# Side-chain chemistry at a minibinder interface with futalosine hydrolase

A loop tryptophan was the only aromatic residue at the site examined on futalosine hydrolase from the Terrabacteria group, the target of a 68-residue minibinder. Binding was never measured, and every structure and outcome described here was computed.

Target sequence: MDSGNKRVLIVAAVAVEKEAVLRGLRQNSGPYDVLAAGVGPVAAAAQTAKQLASGQYQLVISTGIAGGFAGRAEMGSIVVSEAIIAADLGVNTQEGFCSLAELGYGPVRVQTPAGLAKKVTDKLRQAGLEVCSGPVLTVTTATGTAEGEAELSRRVPGAAAEAMEGYGAAWAASLFGLPSLEIRAISNQVGPRDSGRWRIKEALTVLEKAYLVLAEEL

Starting binder: KLLDVSFEEFRGSDDYRELAAELAMDFLENYDDEDDPDGAMAAWRFIVAYDAGIDNDEVLEDIYELFQ

Backbone model:
């Protein structure tokens, strides 16, 4: 793809994720800028929008490690977004959670272009990575219980991953009329916190490999 | 072993936060998930705090201990 001098903005939360992406990209002269925007959707949105205002971009990718939903995305795999969903943007009622969209106050979802999601998924699979595509959830309070995991799975059928930044970056992209995509390497299972089961190095290694593969495709 | 000083000496040195961040990133690059998952989590937590500009001695001490 060649959009003249327009660039791709890759948004991670923290330096170690940014460095994994940069290692995957190597010294590729392609149109990539990589930003470590901070943890959470507020930091992601603010820093993404600030960066977008200072340059000419064609695509925003939110990326990093994330929790996988059991049966959808196992540790060491990649999830490519079909949609990015603000999963806790709404109201807790006596009848359960009601999203901001259900209340009529605004969207909670940003769609990933279907052709882009398919292209990215297919290229990563061809390189031997374990990849699925599906909804990627953004939360401001990470899910720490089995009950929370089950509730989210019921509310968002097919939910594949949970992270804390995607909707912020995607929303900022939409302000500039740009498409967005989320790519996550799974480091843990969504649910009870168990630091002994987190595979951080494996996820960062898989993330690096993903960007090695994608450096020539985007 | 890589830090042959007390925690207070380390904490009081110039650029201790930048050194700790470099050590944490290097640890994550070179460790085996099966051998030291607690060390990996400590390194991850420090990197998150460092990037946020948060100065937390408990998280810093966890990094110091990894290199004893």
């Amino acid at each position: 793809m060649d959009s003249g001098n327009k660039r791709v903005l890759i948004v991670a939360a923290v330096a170690v994720e940014k460095e994994a992406v940069l290692r995957g990209l190597r010294q590729n002269s392609g149109p990539y800028d990589v930003l470590a925007a901070g943890v959470g959707p507020v930091a992601a949105a603010a820093q993404t929008a600030k960066q977008l205002a200072s340059g000419q971009y064609q695509l925003v990718i939110s990326t990093g490690i994330a929790g996988g939903f059991a049966g959808r995305a196992e540790m060491g795999s990649i999830v490519v977004s079909e949609a990015i969903i603000a999963a806790d943007l709404g109201v807790n009622t006596q009848e359960g959670f009601c999203s901001l969209a259900e209340l009529g106050y605004g969207p909670v979802r940003v769609q990933t272009p279907a052709g882009l999601a398919k292209k990215v998924t297919d290229k990563l699979r061809q390189a031997g990575l374990e990849v699925c595509s599906g909804p990627v959830l953004t939360v401001t309070t990470a899910t720490g219980t089995a009950e929370g995991e089950a509730e989210l799975s019921r509310r968002v059928p097919g939910a594949a991953a949970e992270a804390m930044e995607g909707y912020g970056a995607a929303w900022a992209a939409s302000l500039f009329g740009l498409p967005s995509l989320e790519i996550r390497a799974i480091s843990n299972q969504v649910g009870p916190r168990d630091s002994g089961r987190w595979r951080i190095k494996e996820a960062l290694t898989v993330l690096e490999k993903a960007y090695l593969v994608l450096a020539e495709e985007l | 072993k890589l830090l042959d000083v007390s925690f207070e000496e380390f904490r009081g040195s110039d650029d201790y936060r930048e050194l700790a961040a470099e050590l944490a990133m290097d640890f994550l690059e070179n460790y085996d998930d099966e051998d030291d998952p607690d060390g990996a989590m400590a390194a991850w937590r420090f990197i998150v705090a460092y990037d946020a500009g948060i100065d937390n001695d408990e998280v810093l001490e966890d990094i110091y201990e990894l290199f004893q």

Each trial mutated the parent, meaning the best binder up to that point, and was compared with it. Residues belong to the binder unless assigned to the target.

## Binder helix 3 and the preceding loop

In trial 1, W44Q was predicted to weaken binding. It exchanged a large aromatic ring in helix 3 for a polar amide. Neither the starting binder nor the variant could be placed reliably on the target, so no contact explained the result.

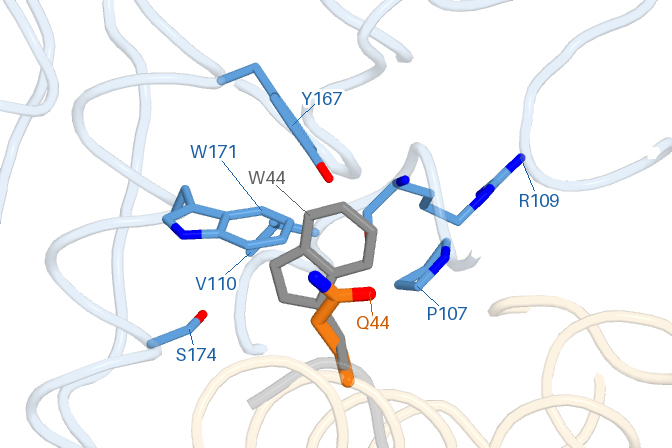
W44Q near target Y167 and W171, with the old binder laid onto the new pose (old side chain gray, new one orange, target residues blue). Here and below, any dashes link polar atoms that lie close in one sampled model; the text follows the consensus of the predictions, so the two can differ.

Trial 2 paired W44N with D51Y and was computed to be unfavorable. Helix 3 lost one aromatic ring and gained another in place of an acid, but the binding geometry remained uncertain.

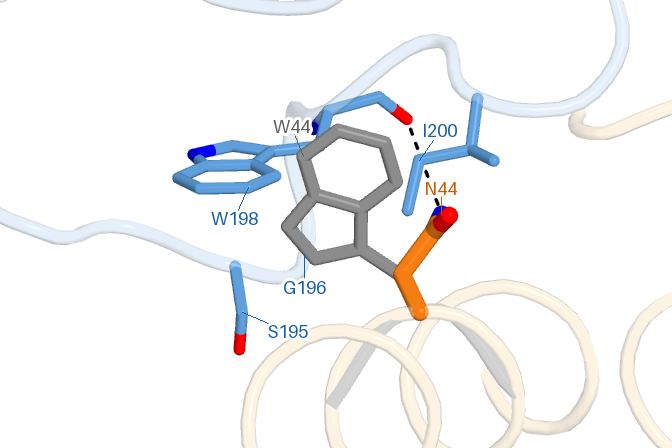
W44N near target W198 and I200, with the old binder laid onto the new pose.

W44I and I47L, in trial 3, were also predicted to weaken binding. Both positions stayed hydrophobic, and without a dependable pose the loss could not be traced to either.

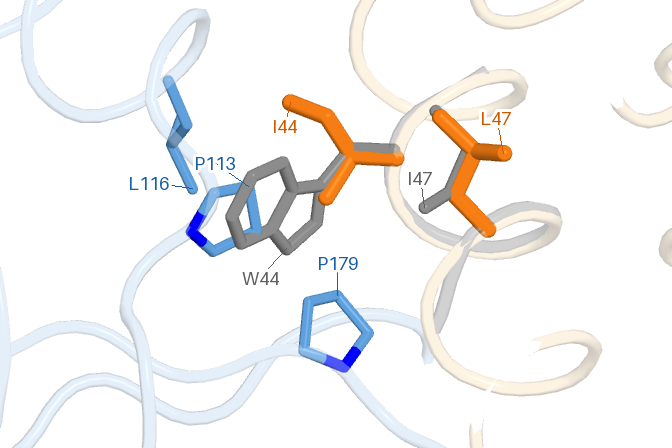
W44I and I47L near target P113, L116 and P179, with the old binder laid onto the new pose.

Trial 4 combined D33V and P37L, which were computed to be unfavorable. Replacing a loop acid and a helix 3 proline with aliphatic residues produced no defined interface.

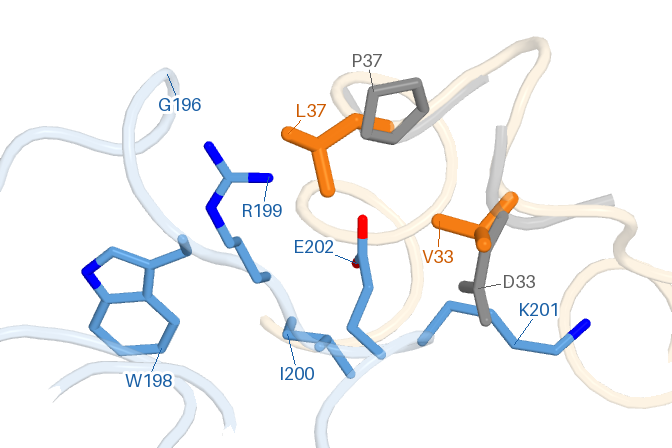
D33V and P37L near target W198, I200 and K201, with the old binder laid onto the new pose.

In trial 5, D33F with M41A was predicted to weaken binding. The loop gained a ring and helix 3 lost a long nonpolar side chain, again with no trustworthy contacts to interpret.

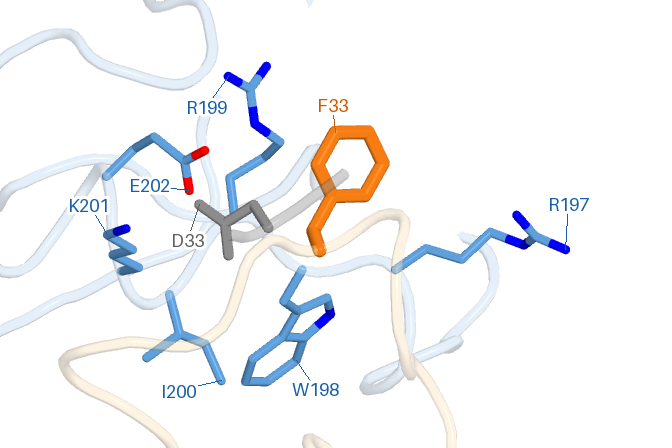
D33F with target residues R197 to E202.

## Binder helix 2 and the target's helices

M25I, in trial 6, left predicted binding about the same. Exchanging flexible methionine for branched isoleucine did not settle the pose, and the starting binder remained the parent.

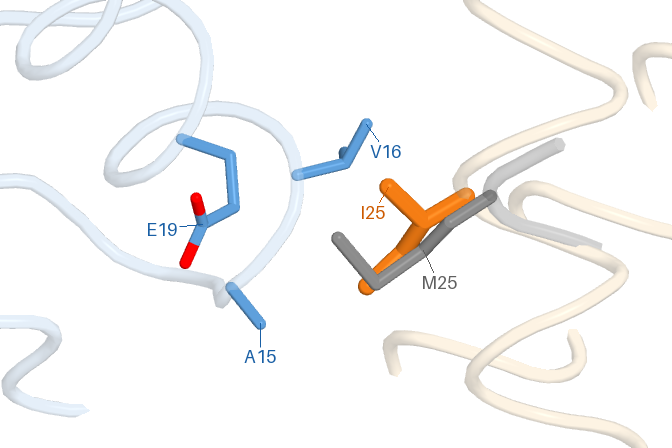
M25I with target A15, V16 and E19.

In trial 7, E29L was predicted to strengthen binding greatly. The binder now adopted a defined pose, with L29 resting against target V16, E19, A20, R23 and L204 and making a backbone hydrogen bond to target R23. Leucine probably suited this patch of aliphatic groups and the carbon stems of charged residues, where glutamate would have had to shed water near target E19. This variant became the parent.

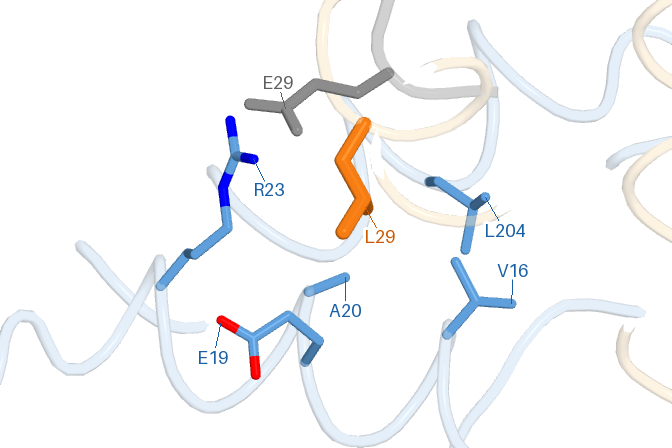
E29L with target V16, E19, A20, R23 and L204.

Trial 8 introduced L29M and V48E, together computed to be strongly unfavorable. L29 had occupied its patch and V48 had grazed target V14 and V39, but the variant had no reliable pose. Methionine may have fitted less well than leucine, or the new charge may have been costly beside the target valines.

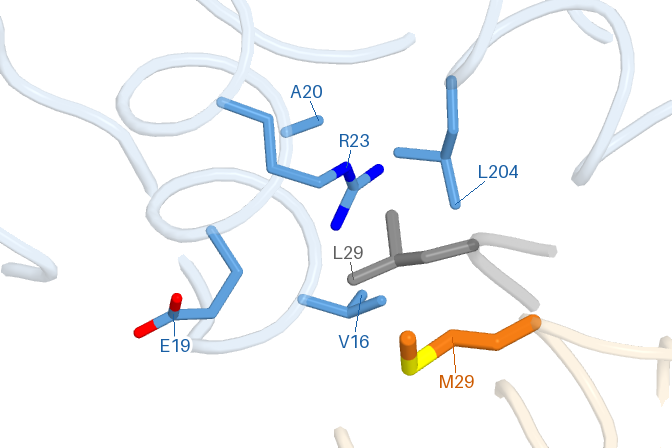
L29M with target V16, E19, A20, R23 and L204.

L28Y and L29Y, in trial 9, were predicted to weaken binding sharply. Both leucines had contacted target V16 and L204, and the defined pose disappeared with them. Adjacent tyrosines were plausibly too bulky for that space, although neither was tested alone.

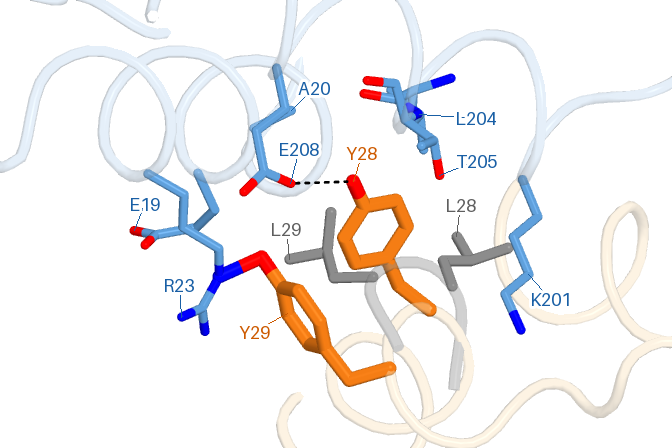
L28Y and L29Y with target E19, R23, K201, L204 and E208.

In trial 10, L2K with M25I was computed to be favorable. Position 2 made no persistent target contact before or after. I25 kept methionine's contacts with target V16 and E19 but not A15, while I47 gained target V14 and Y31 lost target T205. Isoleucine may have adjusted how the helices sat, but its only solo test had been neutral, in a binder without a defined pose. Both mutations were carried forward.

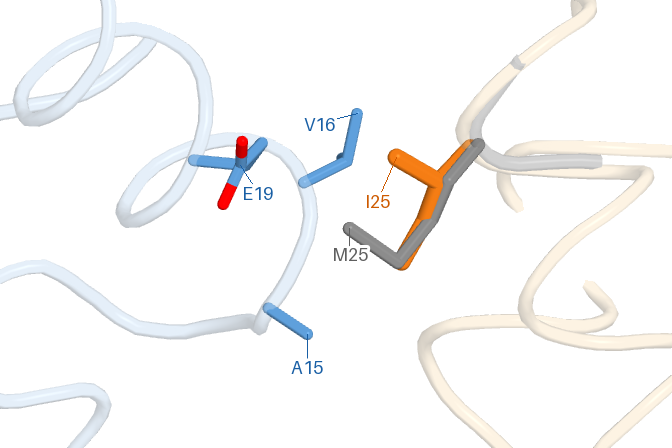
M25I beside target A15, V16 and E19.

Trial 11, I25M with L29R, was predicted to weaken binding greatly. The packing of both positions against target V16 and E19 gave way to an uncertain pose. Because M25 had been compatible with a defined interface in trial 7, arginine was the likelier cause, bringing positive charge to a largely nonpolar patch beside target R23.

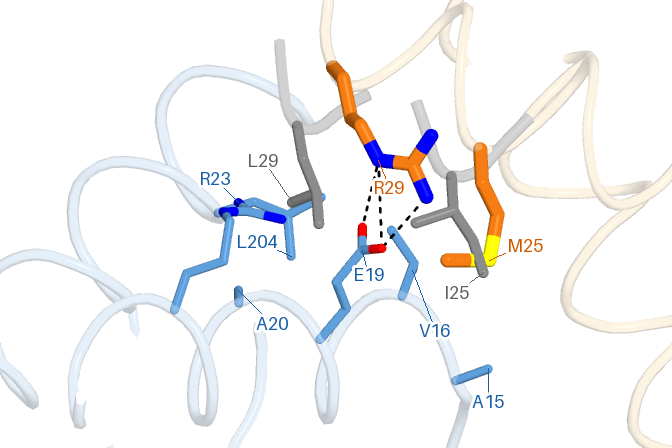
I25M and L29R with target V16, E19, R23 and L204.

## The flanks of the interface

F27R and D51W, in trial 12, were computed to be highly unfavorable. In the parent, F27 lay against target K201 and made a backbone hydrogen bond to it, while D51 touched target V14 and hydrogen-bonded to the backbone of target A15. The variant could not be placed with confidence. Arginine may have repelled the target lysine, and tryptophan could not accept a hydrogen bond as aspartate did.

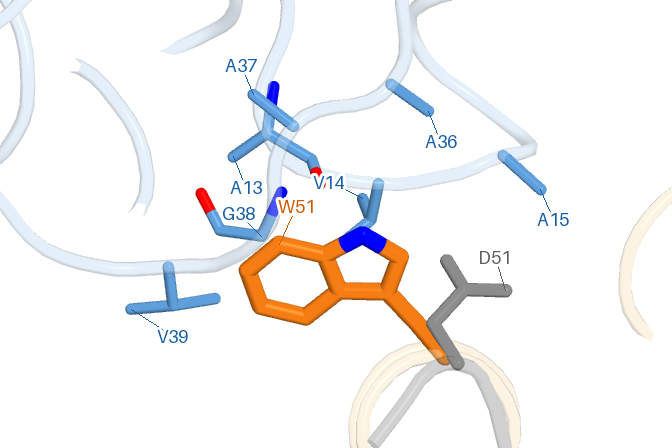
D51W near target V14, A15 and V39, with the variant laid onto the parent's pose.

In trial 13, I25V and M41E were predicted to weaken binding. V25 still contacted target V16 and E19. M41, however, had nestled against target S195, W198 and I200, whereas E41 only brushed target R193 and I200. Elsewhere, L28 replaced Y31 against target K201, and P37 gained target R197. Lost nonpolar packing at position 41 was a plausible cause, though the smaller valine may have contributed.

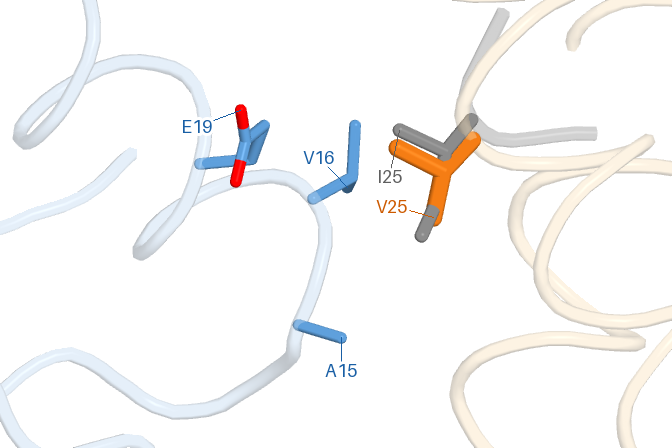
I25V with target A15, V16 and E19.

Trial 14 combined A21H with E61Q and was predicted to strengthen binding by a wide margin. A21 had made no lasting target contact, H21 lightly touched target A15, and position 61 in helix 4 had no steady contact in either form. L28 gained target I200, and Y31 lost target K201. These modest shifts did not explain so large an effect, and neither mutation was isolated. Both entered the parent.

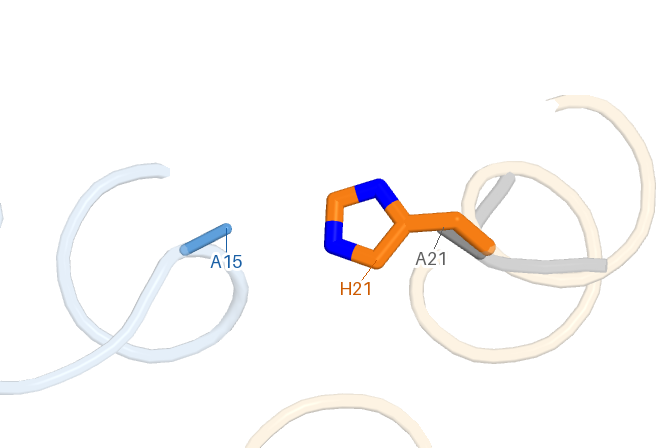
A21H with target A15.

## The surface around target V14 and V16

I47V, in trial 15, was computed to be roughly neutral. Valine preserved isoleucine's contacts with target V14 and V16, suggesting tolerance for a slightly smaller branched side chain, although L28 lost target I200 and L204. The parent kept I47.

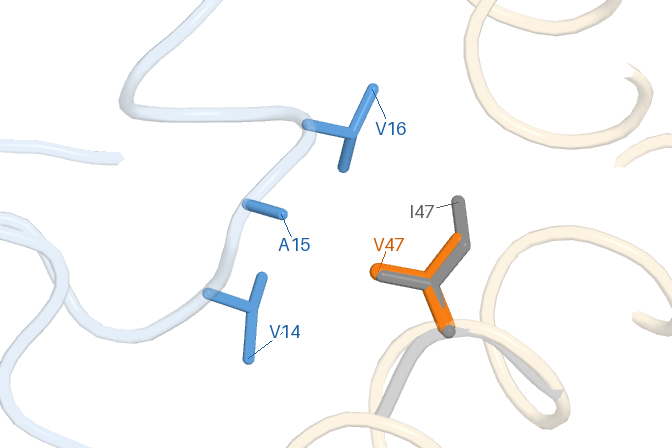
I47V with target V14, A15 and V16.

In trial 16, L28H and W44H were predicted to weaken binding severely. L28 had contacted target V16, I200 and L204, and W44 had spanned target V14, V16, E17, I65 and I200. No reliable pose remained. The more polar histidines probably covered this mostly hydrophobic surface poorly, but their separate effects were unresolved.

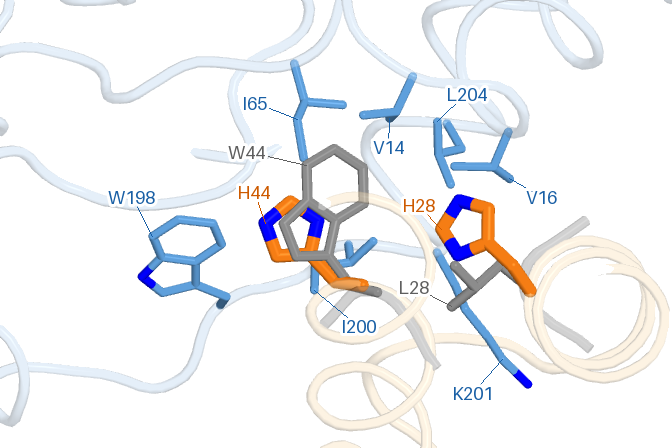
L28H and W44H near target V14, V16, I65, I200 and L204, with the variant laid onto the parent's pose.

## The whole interface

The best design came from trial 14 and carried L2K, A21H, M25I, E29L and E61Q. Its interface was modelled with confidence, and it was computed to be far more favorable than the start.

Final binder: KKLDVSFEEFRGSDDYRELAHELAIDFLLNYDDEDDPDGAMAAWRFIVAYDAGIDNDEVLQDIYELFQ

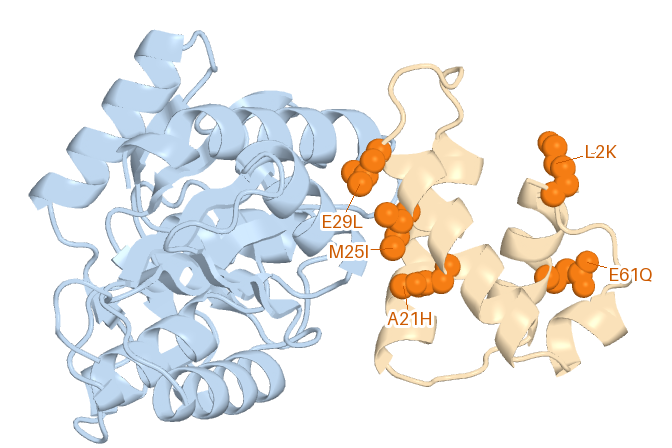
The final complex, with the target pale blue, the binder pale orange and side chains that differ from the start as orange spheres.

The predictions favored a hydrophobic face on binder helices 2 and 3, covering target V14, V16, I200 and L204. The clearest preference was leucine over glutamate at position 29, the only gain isolated to one mutation. Contacts and paired mutations also supported leucine at 28, tryptophan at 44 and a nonpolar methionine at 41 against target W198. Branched aliphatic residues suited positions 25 and 47, with valine comparable to isoleucine at 47.

Around this face, the favored model had hydrogen bonds from D51 to the backbone of target A15, from the F27 backbone to target K201, and from Y31 to target E208. H21 and Q61 were favored as a pair for unclear reasons, while R45 near target R193 remained an untested possible repulsion. With the caveat that each came alongside a second mutation, the predictions argued against charges at 27, 41 and 48, arginine or methionine at 29, tyrosines at 28 and 29, histidines at 28 and 44, and a bulky aromatic at 51.